# Fitting a nanobody to the helices of a DUF3106 protein

A helical surface that mixes exposed hydrophobic side chains with closely spaced charges poses an awkward problem. A binder has to cover the greasy parts while satisfying the polar groups, and a charge brought in to pair with one neighbor may repel the next. The site on this target, a DUF3106 domain-containing protein from Myxococcota, was such a surface.

Target sequence, possibly a single domain: MNGLMEATRQRLEHWETRLQRALTRSSPAAQARIQRELMELWDRKHALPELSEEQLRTLHTHLQREPSEWLRTPMASAA

Starting nanobody, 120 residues: QVQLQESGGGLVQPGGSLRLSCAASGSISSFNVMGWYRQTPGNQRELVATITVFGRTRYADSLKGRFTISRENAENTVYLQMNSLKPEDTAIYYCKYVRYIGIDDAYEYWGQGTQVTVSS

Structure prediction before any mutation:
């Protein structure tokens, strides 16, 4: 658990850094999308201590790919 | 500073429904997350559900689709629809507001809590 949480945190920080670099080189429409993705990553980083082991493993797996690939879900969704 | 006003708690029979509301006011941020947590005596607060300002939701695994979180951004209000209530859902439900300032900085604000009691 602690090792996976730390590895997941490092992967979140990796994507955060890449998105922030992309932000400065992007059109206004792309900037809006990138800012939303950054906020989603910030929320997950903040939420790490609250995740179940299953949720943590799922997130870790998602973070193997670009945020745009796994954050594609539309705005609100029912559970 | 952010103020949270909770409402909607009360006593309900097993199988019943309740809808909780929490309105946030004050210094509302562009990037925020609102949500609900619950607490029973002797235990830590546990996540129920959160929703980002952009609408992405997250739920505790144990709820299995019985609860639905939603929000109205124009009023900075979050709702929790609780269906098929069970005695184990009895708890104080707290509204939480998270304000993000930057990559490493978040401020958390908590409501005073509203009691939900599921009993015959």
């Amino acid at each position: 658990m602690n090792g996976l949480m730390e590895a997941t945190r490092q992967r979140l920080e990796h994507w955060e850094t890449r998105l922030q670099r992309a932000l400065t080189r992007s059109s206004p429409a792309a900037q809006a999308r990138i800012q939303r993705e950054l906020m989603e990553l910030w929320d997950r980083k903040h939420a790490l201590p609250e995740l179940s082991e299953e949720q943590l493993r799922t997130l870790h797996t998602h973070l193997q790919r670009e945020p745009s690939e796994w954050l594609r879900t539309p705005m609100a969704s029912a559970a | 500073q952010v103020q949270l006003q909770e409402s909607g708690g009360g006593l309900v029979q097993p199988g019943g429904s309740l809808r909780l509301s929490c309105a946030a006011s004050g210094s509302i941020s562009s990037f925020n997350v609102m949500g609900w947590y619950r607490q029973t005596p002797g235990n830590q607060r546990e996540l129920v559900a959160t929703i980002t300002v952009f609408g992405r939701t997250r739920y505790a695994d144990s709820l299995k689709g019985r609860f639905t979180i939603s929000r109205e951004n124009a009023e900075n209000t979050v709702y929790l629809q609780m269906n098929s209530l069970k005695p184990e859902d009895t708890a104080i439900y707290y509204c939480k507001y998270v304000r993000y300032i930057g990559i490493d900085d978040a401020y958390e604000y908590w409501g005073q809590g509203t009691q939900v009691t599921v009993s015959s």

Structures and binding outcomes alike came from computation, and none was measured. Numbering is sequential along each chain, with no antibody scheme applied.

In the starting model, the binder's Phe31, Phe54 and Tyr100 gathered around target Met39, with Tyr100 also reaching Trp42, Asp43 and His46. Binder Tyr37, Arg58 and Lys96 met target Glu50. Each variant was built on, and compared with, the best design so far, here called the reference.

## R56S

R56S was predicted to improve binding by a large margin. In CDR2, Arg56 had formed a salt bridge with target Glu40, packed against Leu71 and hydrogen-bonded to the backbone of Leu71 and Thr73, but it also lay near the target's Arg44. Serine kept just a hydrogen bond to Glu40. Relief of the repulsion between the arginines may have outweighed the lost contacts. This variant became the reference.

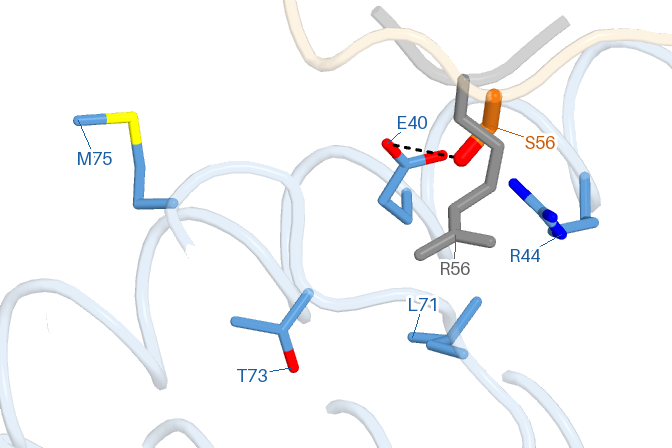
R56S near target Glu40, Arg44, Leu71 and Thr73, with the old side chain in gray, the new in orange and target residues in blue. Here and below, any dashes link polar atoms that lie close in one sampled model; the description keeps to bonds found in a majority of the models.

## F31Y and A106D

F31Y with A106D was likely a major setback. Phe31 in CDR1 had rested against target Gln35, Met39 and Trp42, and Ala106 in CDR3 against His46. The variant could not be placed reliably on the target. Both mutations added polarity at packing contacts, so either could have carried a desolvation cost. Neither was kept.

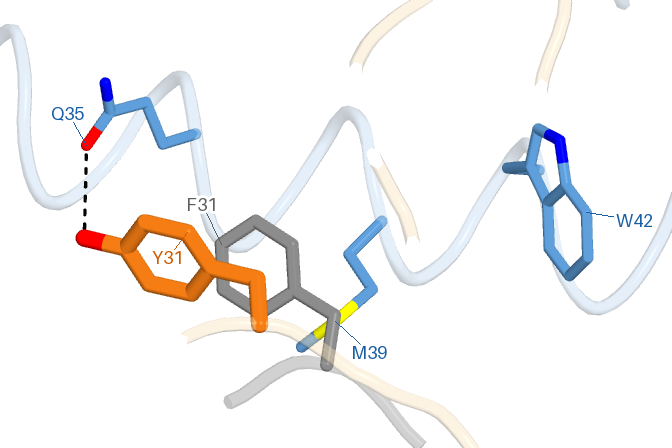
F31Y beside target Gln35, Met39 and Trp42.

## I103F and A106P

Once I103F and A106P were introduced, the predicted interaction weakened sharply. Ile103 in CDR3 had packed against target Glu16, Gln20 and Trp42, and Ala106 against His46, but now no convincing complex emerged. The ring may have been too bulky, or proline may have distorted the loop. Both were dropped.

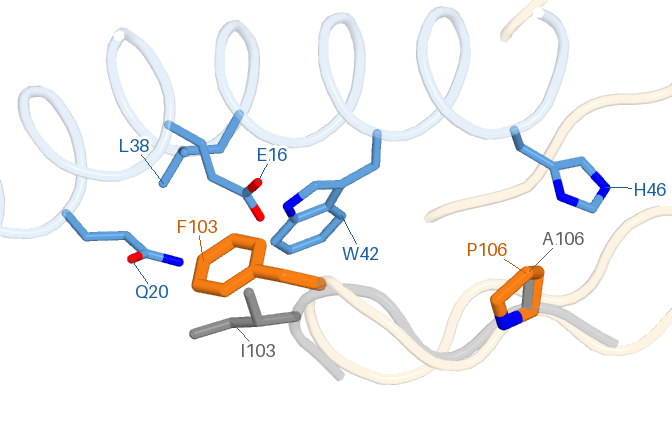
I103F and A106P laid onto the earlier pose, near target Glu16, Gln20, Trp42 and His46.

## N32M

The computed effect of N32M on binding was strongly unfavorable. Asn32 in CDR1 had only grazed target Met39, yet with methionine there the binding mode became uncertain. So slight a contact hardly explained the loss, and the reference stood.

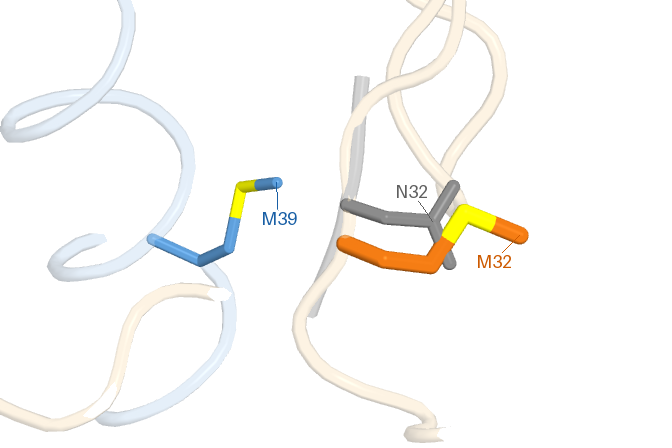
N32M next to target Met39.

## I103M and D104N

I103M with D104N was expected to improve binding. Met103 covered the same target residues as isoleucine had: Glu16, Gln20 and Trp42. Its CDR3 neighbor Asp104 had paired with target Lys45 while sitting close to the like charge of Glu16, whereas Asn104 hydrogen-bonded to Lys45 without that conflict. Elsewhere, binder Lys96 lost its salt bridge to target Glu50. Removing the repulsion was a plausible benefit, though the mutations were not separated. Both entered the reference.

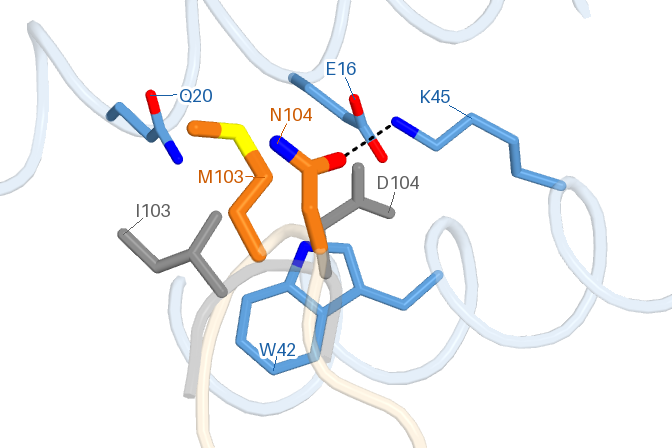
I103M and D104N with target Glu16, Gln20, Trp42 and Lys45.

## F31M

F31M was a wash for predicted binding. Methionine lay against target Gln35 and Met39 just as phenylalanine had, while binder Thr52 lost its packing against target Asp43. A flexible hydrophobe apparently served as well as the ring, and the reference was unchanged.

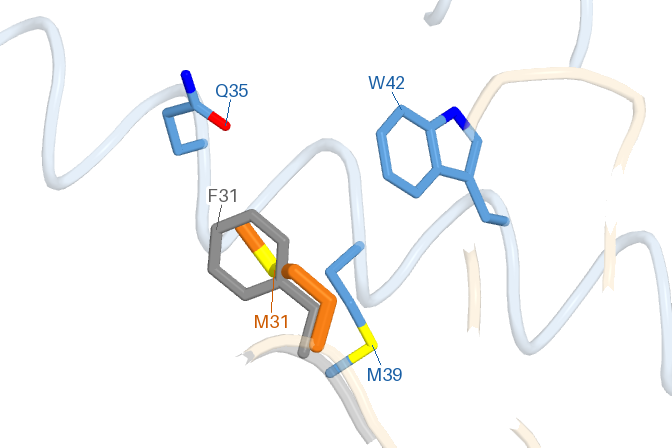
F31M with target Gln35, Met39 and Trp42.

## N32L

With N32L in place, the modelled interaction weakened greatly. Leucine did not maintain even asparagine's glancing contact with target Met39, and binder Thr52 came away from target Met39 and Asp43. Two hydrophobic replacements had now fared badly here, suggesting that Asn32 helped to shape CDR1. It was retained.

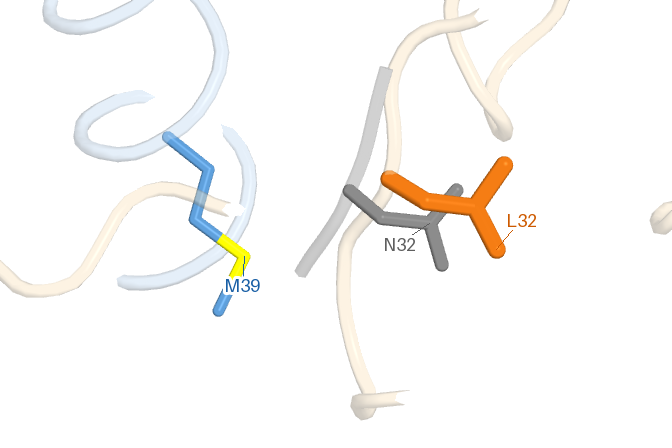
N32L next to target Met39.

## Y100G

For Y100G, the predicted effect was heavily unfavorable. Tyr100 in CDR3 had spanned target Met39, Trp42, Asp43 and His46 and hydrogen-bonded to Asp43. With glycine, no dependable pose was found. Deleting the side chain presumably emptied the middle of the interface and may also have loosened the loop. Tyrosine stayed.

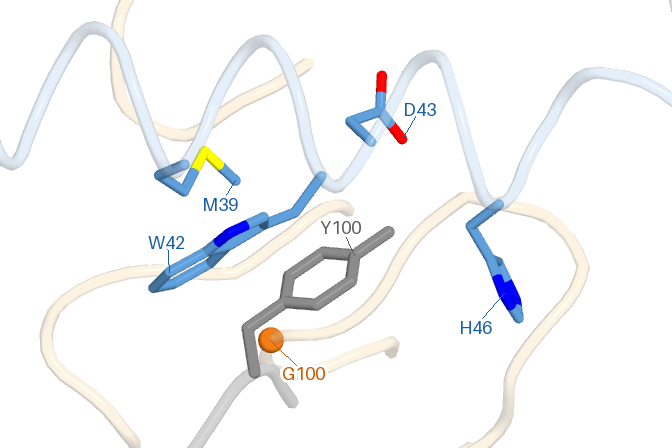
Y100G laid onto the earlier pose, against target Met39, Trp42, Asp43 and His46.

## F31M and I101R

F31M with I101R was predicted to strengthen binding. Met31 now reached target Trp42 as well as Gln35 and Met39. In CDR3, Ile101 had made no persistent contact, and Arg101 merely brushed Trp42. Binder Arg58 also gained packing against target Glu50, while Thr52 lost it against Asp43. Since F31M alone had been neutral, the gain seemed to involve I101R, by itself or in combination, although its faint contact offered little explanation. The pair was carried forward.

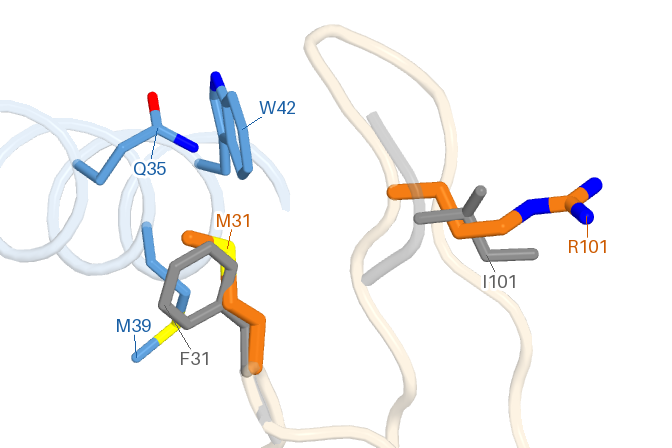
F31M and I101R around target Gln35, Met39 and Trp42.

## T57W and M103H

T57W with M103H was likely neither a gain nor a loss. Thr57 in CDR2 had stood clear of the target, and tryptophan reached its Met75 and Ala76. His103, however, only skimmed target Trp42, where methionine had packed against both Trp42 and Glu16. Binder Lys96 regained its bridge to target Glu50, but Tyr100 lost its hydrogen bond to Asp43 and its packing on His46. These changes may have cancelled, and the reference stood.

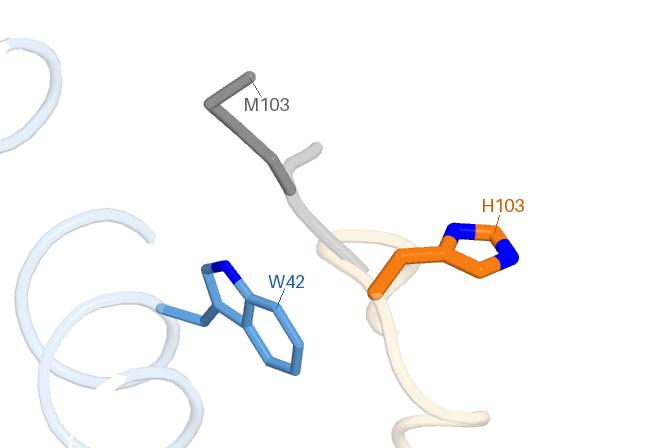
M103H beside target Trp42, with the old binder laid onto the new pose.

## V33S and R101D

After V33S and R101D were introduced, the predicted interaction persisted essentially unaltered. In CDR1, Ser33 hydrogen-bonded to target Asp43, against which valine had packed. Asp101 gave up arginine's slight contact with target Trp42. Binder Thr52, Val53 and Val98 gained packing, while Met103 left target Glu16. The tolerated charge reversal argued against a strict need for a cation at 101, unless serine compensated. Neither mutation was adopted.

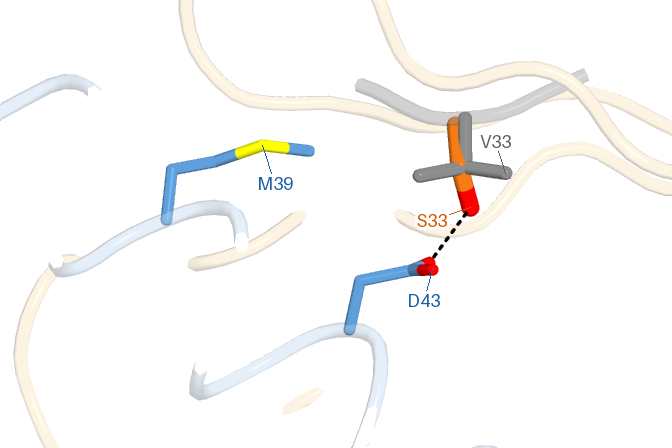
V33S with target Met39 and Asp43.

## F54Q

The modelled effect of F54Q was markedly unfavorable. Phe54 in CDR2 had lain across target Arg36 and Met39. Glutamine hydrogen-bonded to the Arg36 backbone and packed against Arg36 and Glu40, but left Met39. The binder shifted, and its Arg58 and Glu108 lost packing against target Glu50 and His46, respectively. A hydrogen bond seemed a poor exchange for the ring, so Phe54 remained.

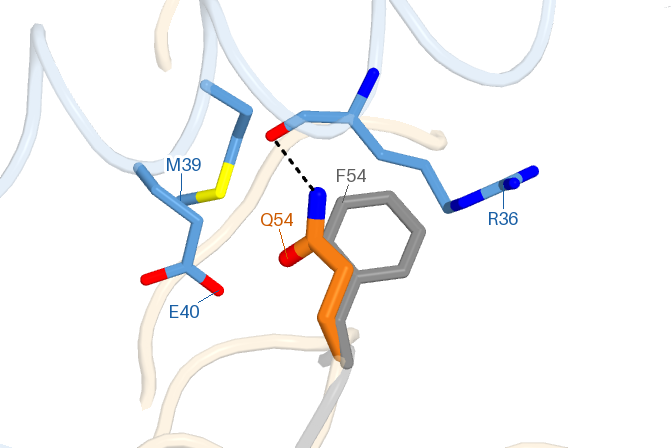
F54Q with target Arg36, Met39 and Glu40.

## T57I and R58M

T57I with R58M was expected to impair binding severely. Ile57, like threonine, made no lasting contact. Arg58 in CDR2 had packed against target Glu50 and Leu51 and formed a salt bridge with Glu50, whereas methionine only grazed Ala47, Leu51 and Gln55. Framework Asp61 also lost its hydrogen bond to target Gln55. The missing salt bridge was the likelier cause, though not isolated, and both mutations were discarded.

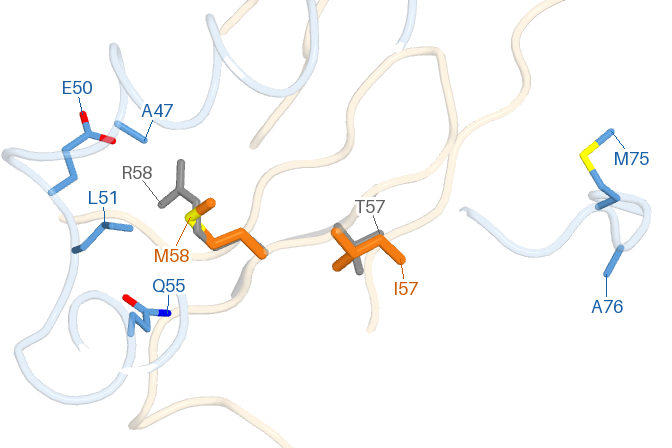
T57I and R58M near target Ala47, Glu50, Leu51 and Gln55.

## T52K and N104D

T52K with N104D was likely a serious setback. Thr52 in CDR2 had fitted against target Met39 and Glu40, hydrogen-bonding to the latter, and Asn104 had hydrogen-bonded to Lys45. The variant had no well-defined placement. Lysine may have crowded a snug site near target Arg44, while aspartate may have revived the repulsion with Glu16. Neither was kept.

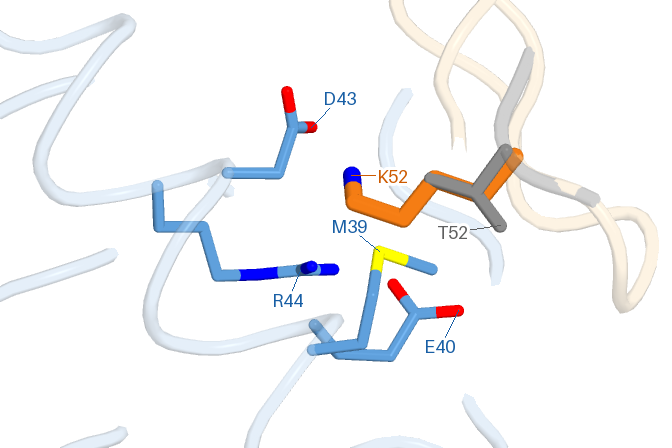
T52K laid onto the earlier pose, among target Met39, Glu40, Asp43 and Arg44.

## R58K

Once R58K was introduced, the computed interaction weakened drastically. Lysine preserved the charge that had paired with target Glu50, yet no reliable complex formed in the model. Charge alone therefore seemed insufficient: arginine's reach and flat guanidinium group may have been needed to engage Glu50 and Leu51 together. Arg58 stayed.

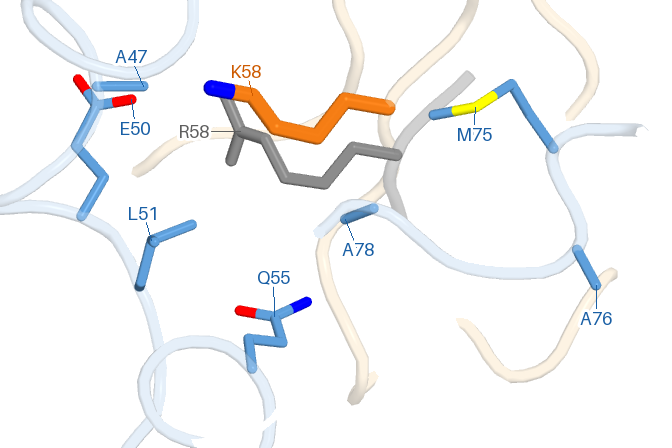
R58K near target Ala47, Glu50, Leu51 and Gln55.

## G102L

The predicted effect of G102L was strongly unfavorable. Gly102 in CDR3 had lightly touched target Trp42, and leucine left the pose unresolved. There may have been no room for a side chain, or the loop may have required backbone angles that favor glycine. The mutation was dropped.

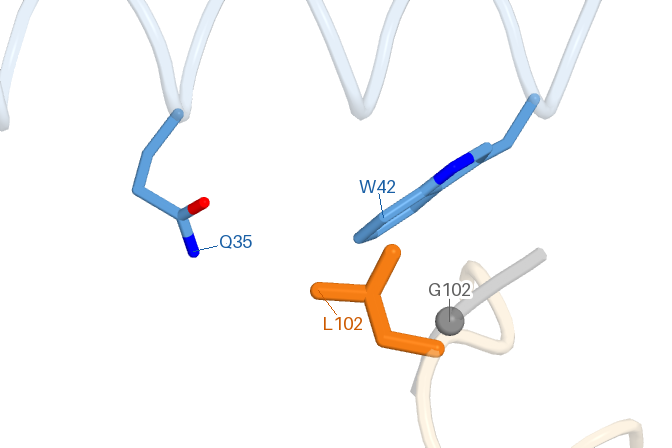
G102L laid onto the earlier pose, near target Gln35 and Trp42.

## S56R

S56R was predicted to impair binding. The restored arginine replaced serine's hydrogen bond to target Glu40 with a salt bridge, packed against Leu71 and bonded to the Arg72 backbone. It again approached target Arg44, however, and binder Arg58 lost packing against Glu50. This echoed the earlier comparison in a different background, consistent with repulsion offsetting the extra contacts. Ser56 was retained.

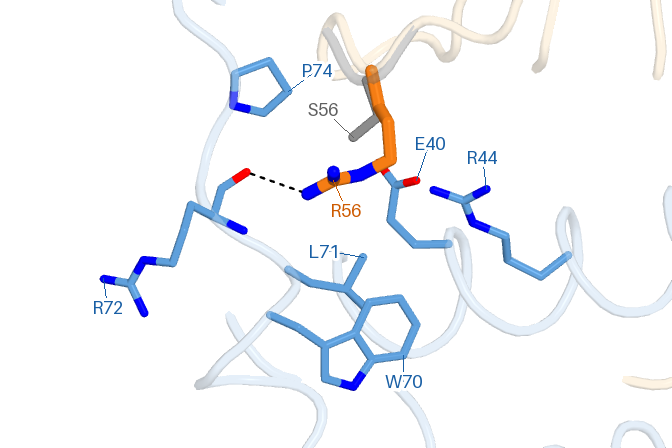
S56R with target Glu40, Arg44, Leu71 and Arg72.

## F54L and S56P

F54L with S56P was likely a large setback. Leu54 kept phenylalanine's contacts with target Arg36 and Met39 and added Glu40, while Pro56 rested on Glu40 without serine's hydrogen bond. Binder Lys96 regained its bridge to target Glu50, but Arg58 lost packing there. The missing ring, the lost hydrogen bond or strain from proline could each have contributed. Neither mutation was adopted.

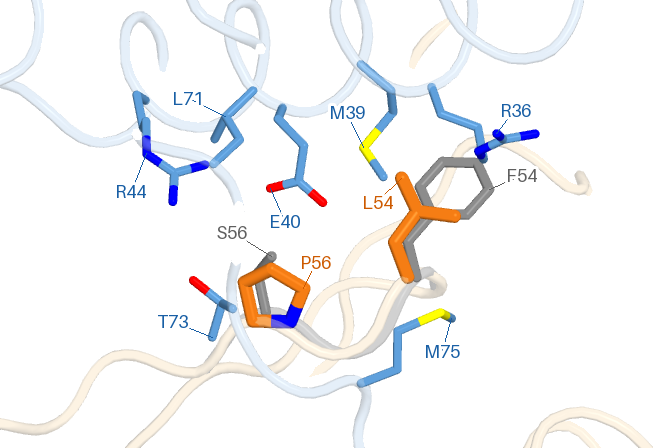
F54L and S56P near target Arg36, Met39, Glu40 and Arg44.

## The resulting design

The best design carried F31M, R56S, I101R, I103M and D104N. It was predicted to bind far better than the starting nanobody, with a confidently modelled interface.

Final sequence: QVQLQESGGGLVQPGGSLRLSCAASGSISSMNVMGWYRQTPGNQRELVATITVFGSTRYADSLKGRFTISRENAENTVYLQMNSLKPEDTAIYYCKYVRYRGMNDAYEYWGQGTQVTVSS

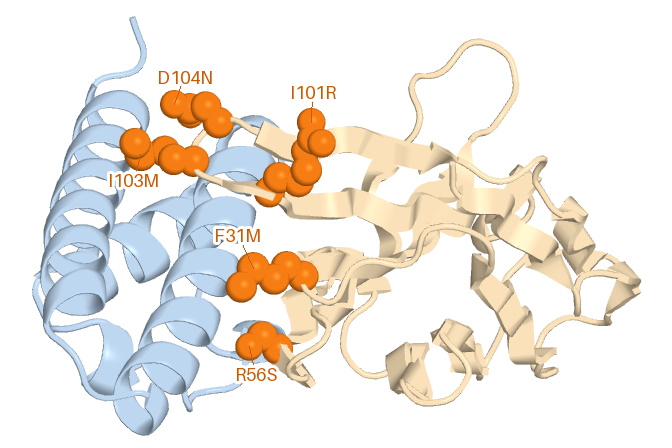
The final complex, with the target in pale blue, the binder in pale orange and side chains that differ from the start as orange spheres.

## What the predictions favored

The predictions favored hydrophobic cover over target Met39 and Trp42. Binder Tyr100 and Phe54 were best left aromatic, while position 31 accepted phenylalanine or methionine, and Met103 lay against Trp42. At the other end of the site, target Glu50 was best served by binder Arg58, with Tyr37 alongside. Even lysine was a poor substitute.

Where the target placed opposite charges together, the models preferred neutral hydrogen-bonding partners: binder Ser56 and Thr52 at Glu40, near Arg44, and Asn104 at Lys45, near Glu16. That preference was isolated only at position 56. Arg101 accompanied a predicted gain, but its charge did not appear essential.

The changes to avoid, on these predictions, were hydrophobic replacements for binder Asn32, bulk at Gly102, loss of the rings at 54 and 100, and salt bridges that brought a like charge close by. Prolines at 56 and 106 were also suspect, although each was seen only with a second mutation.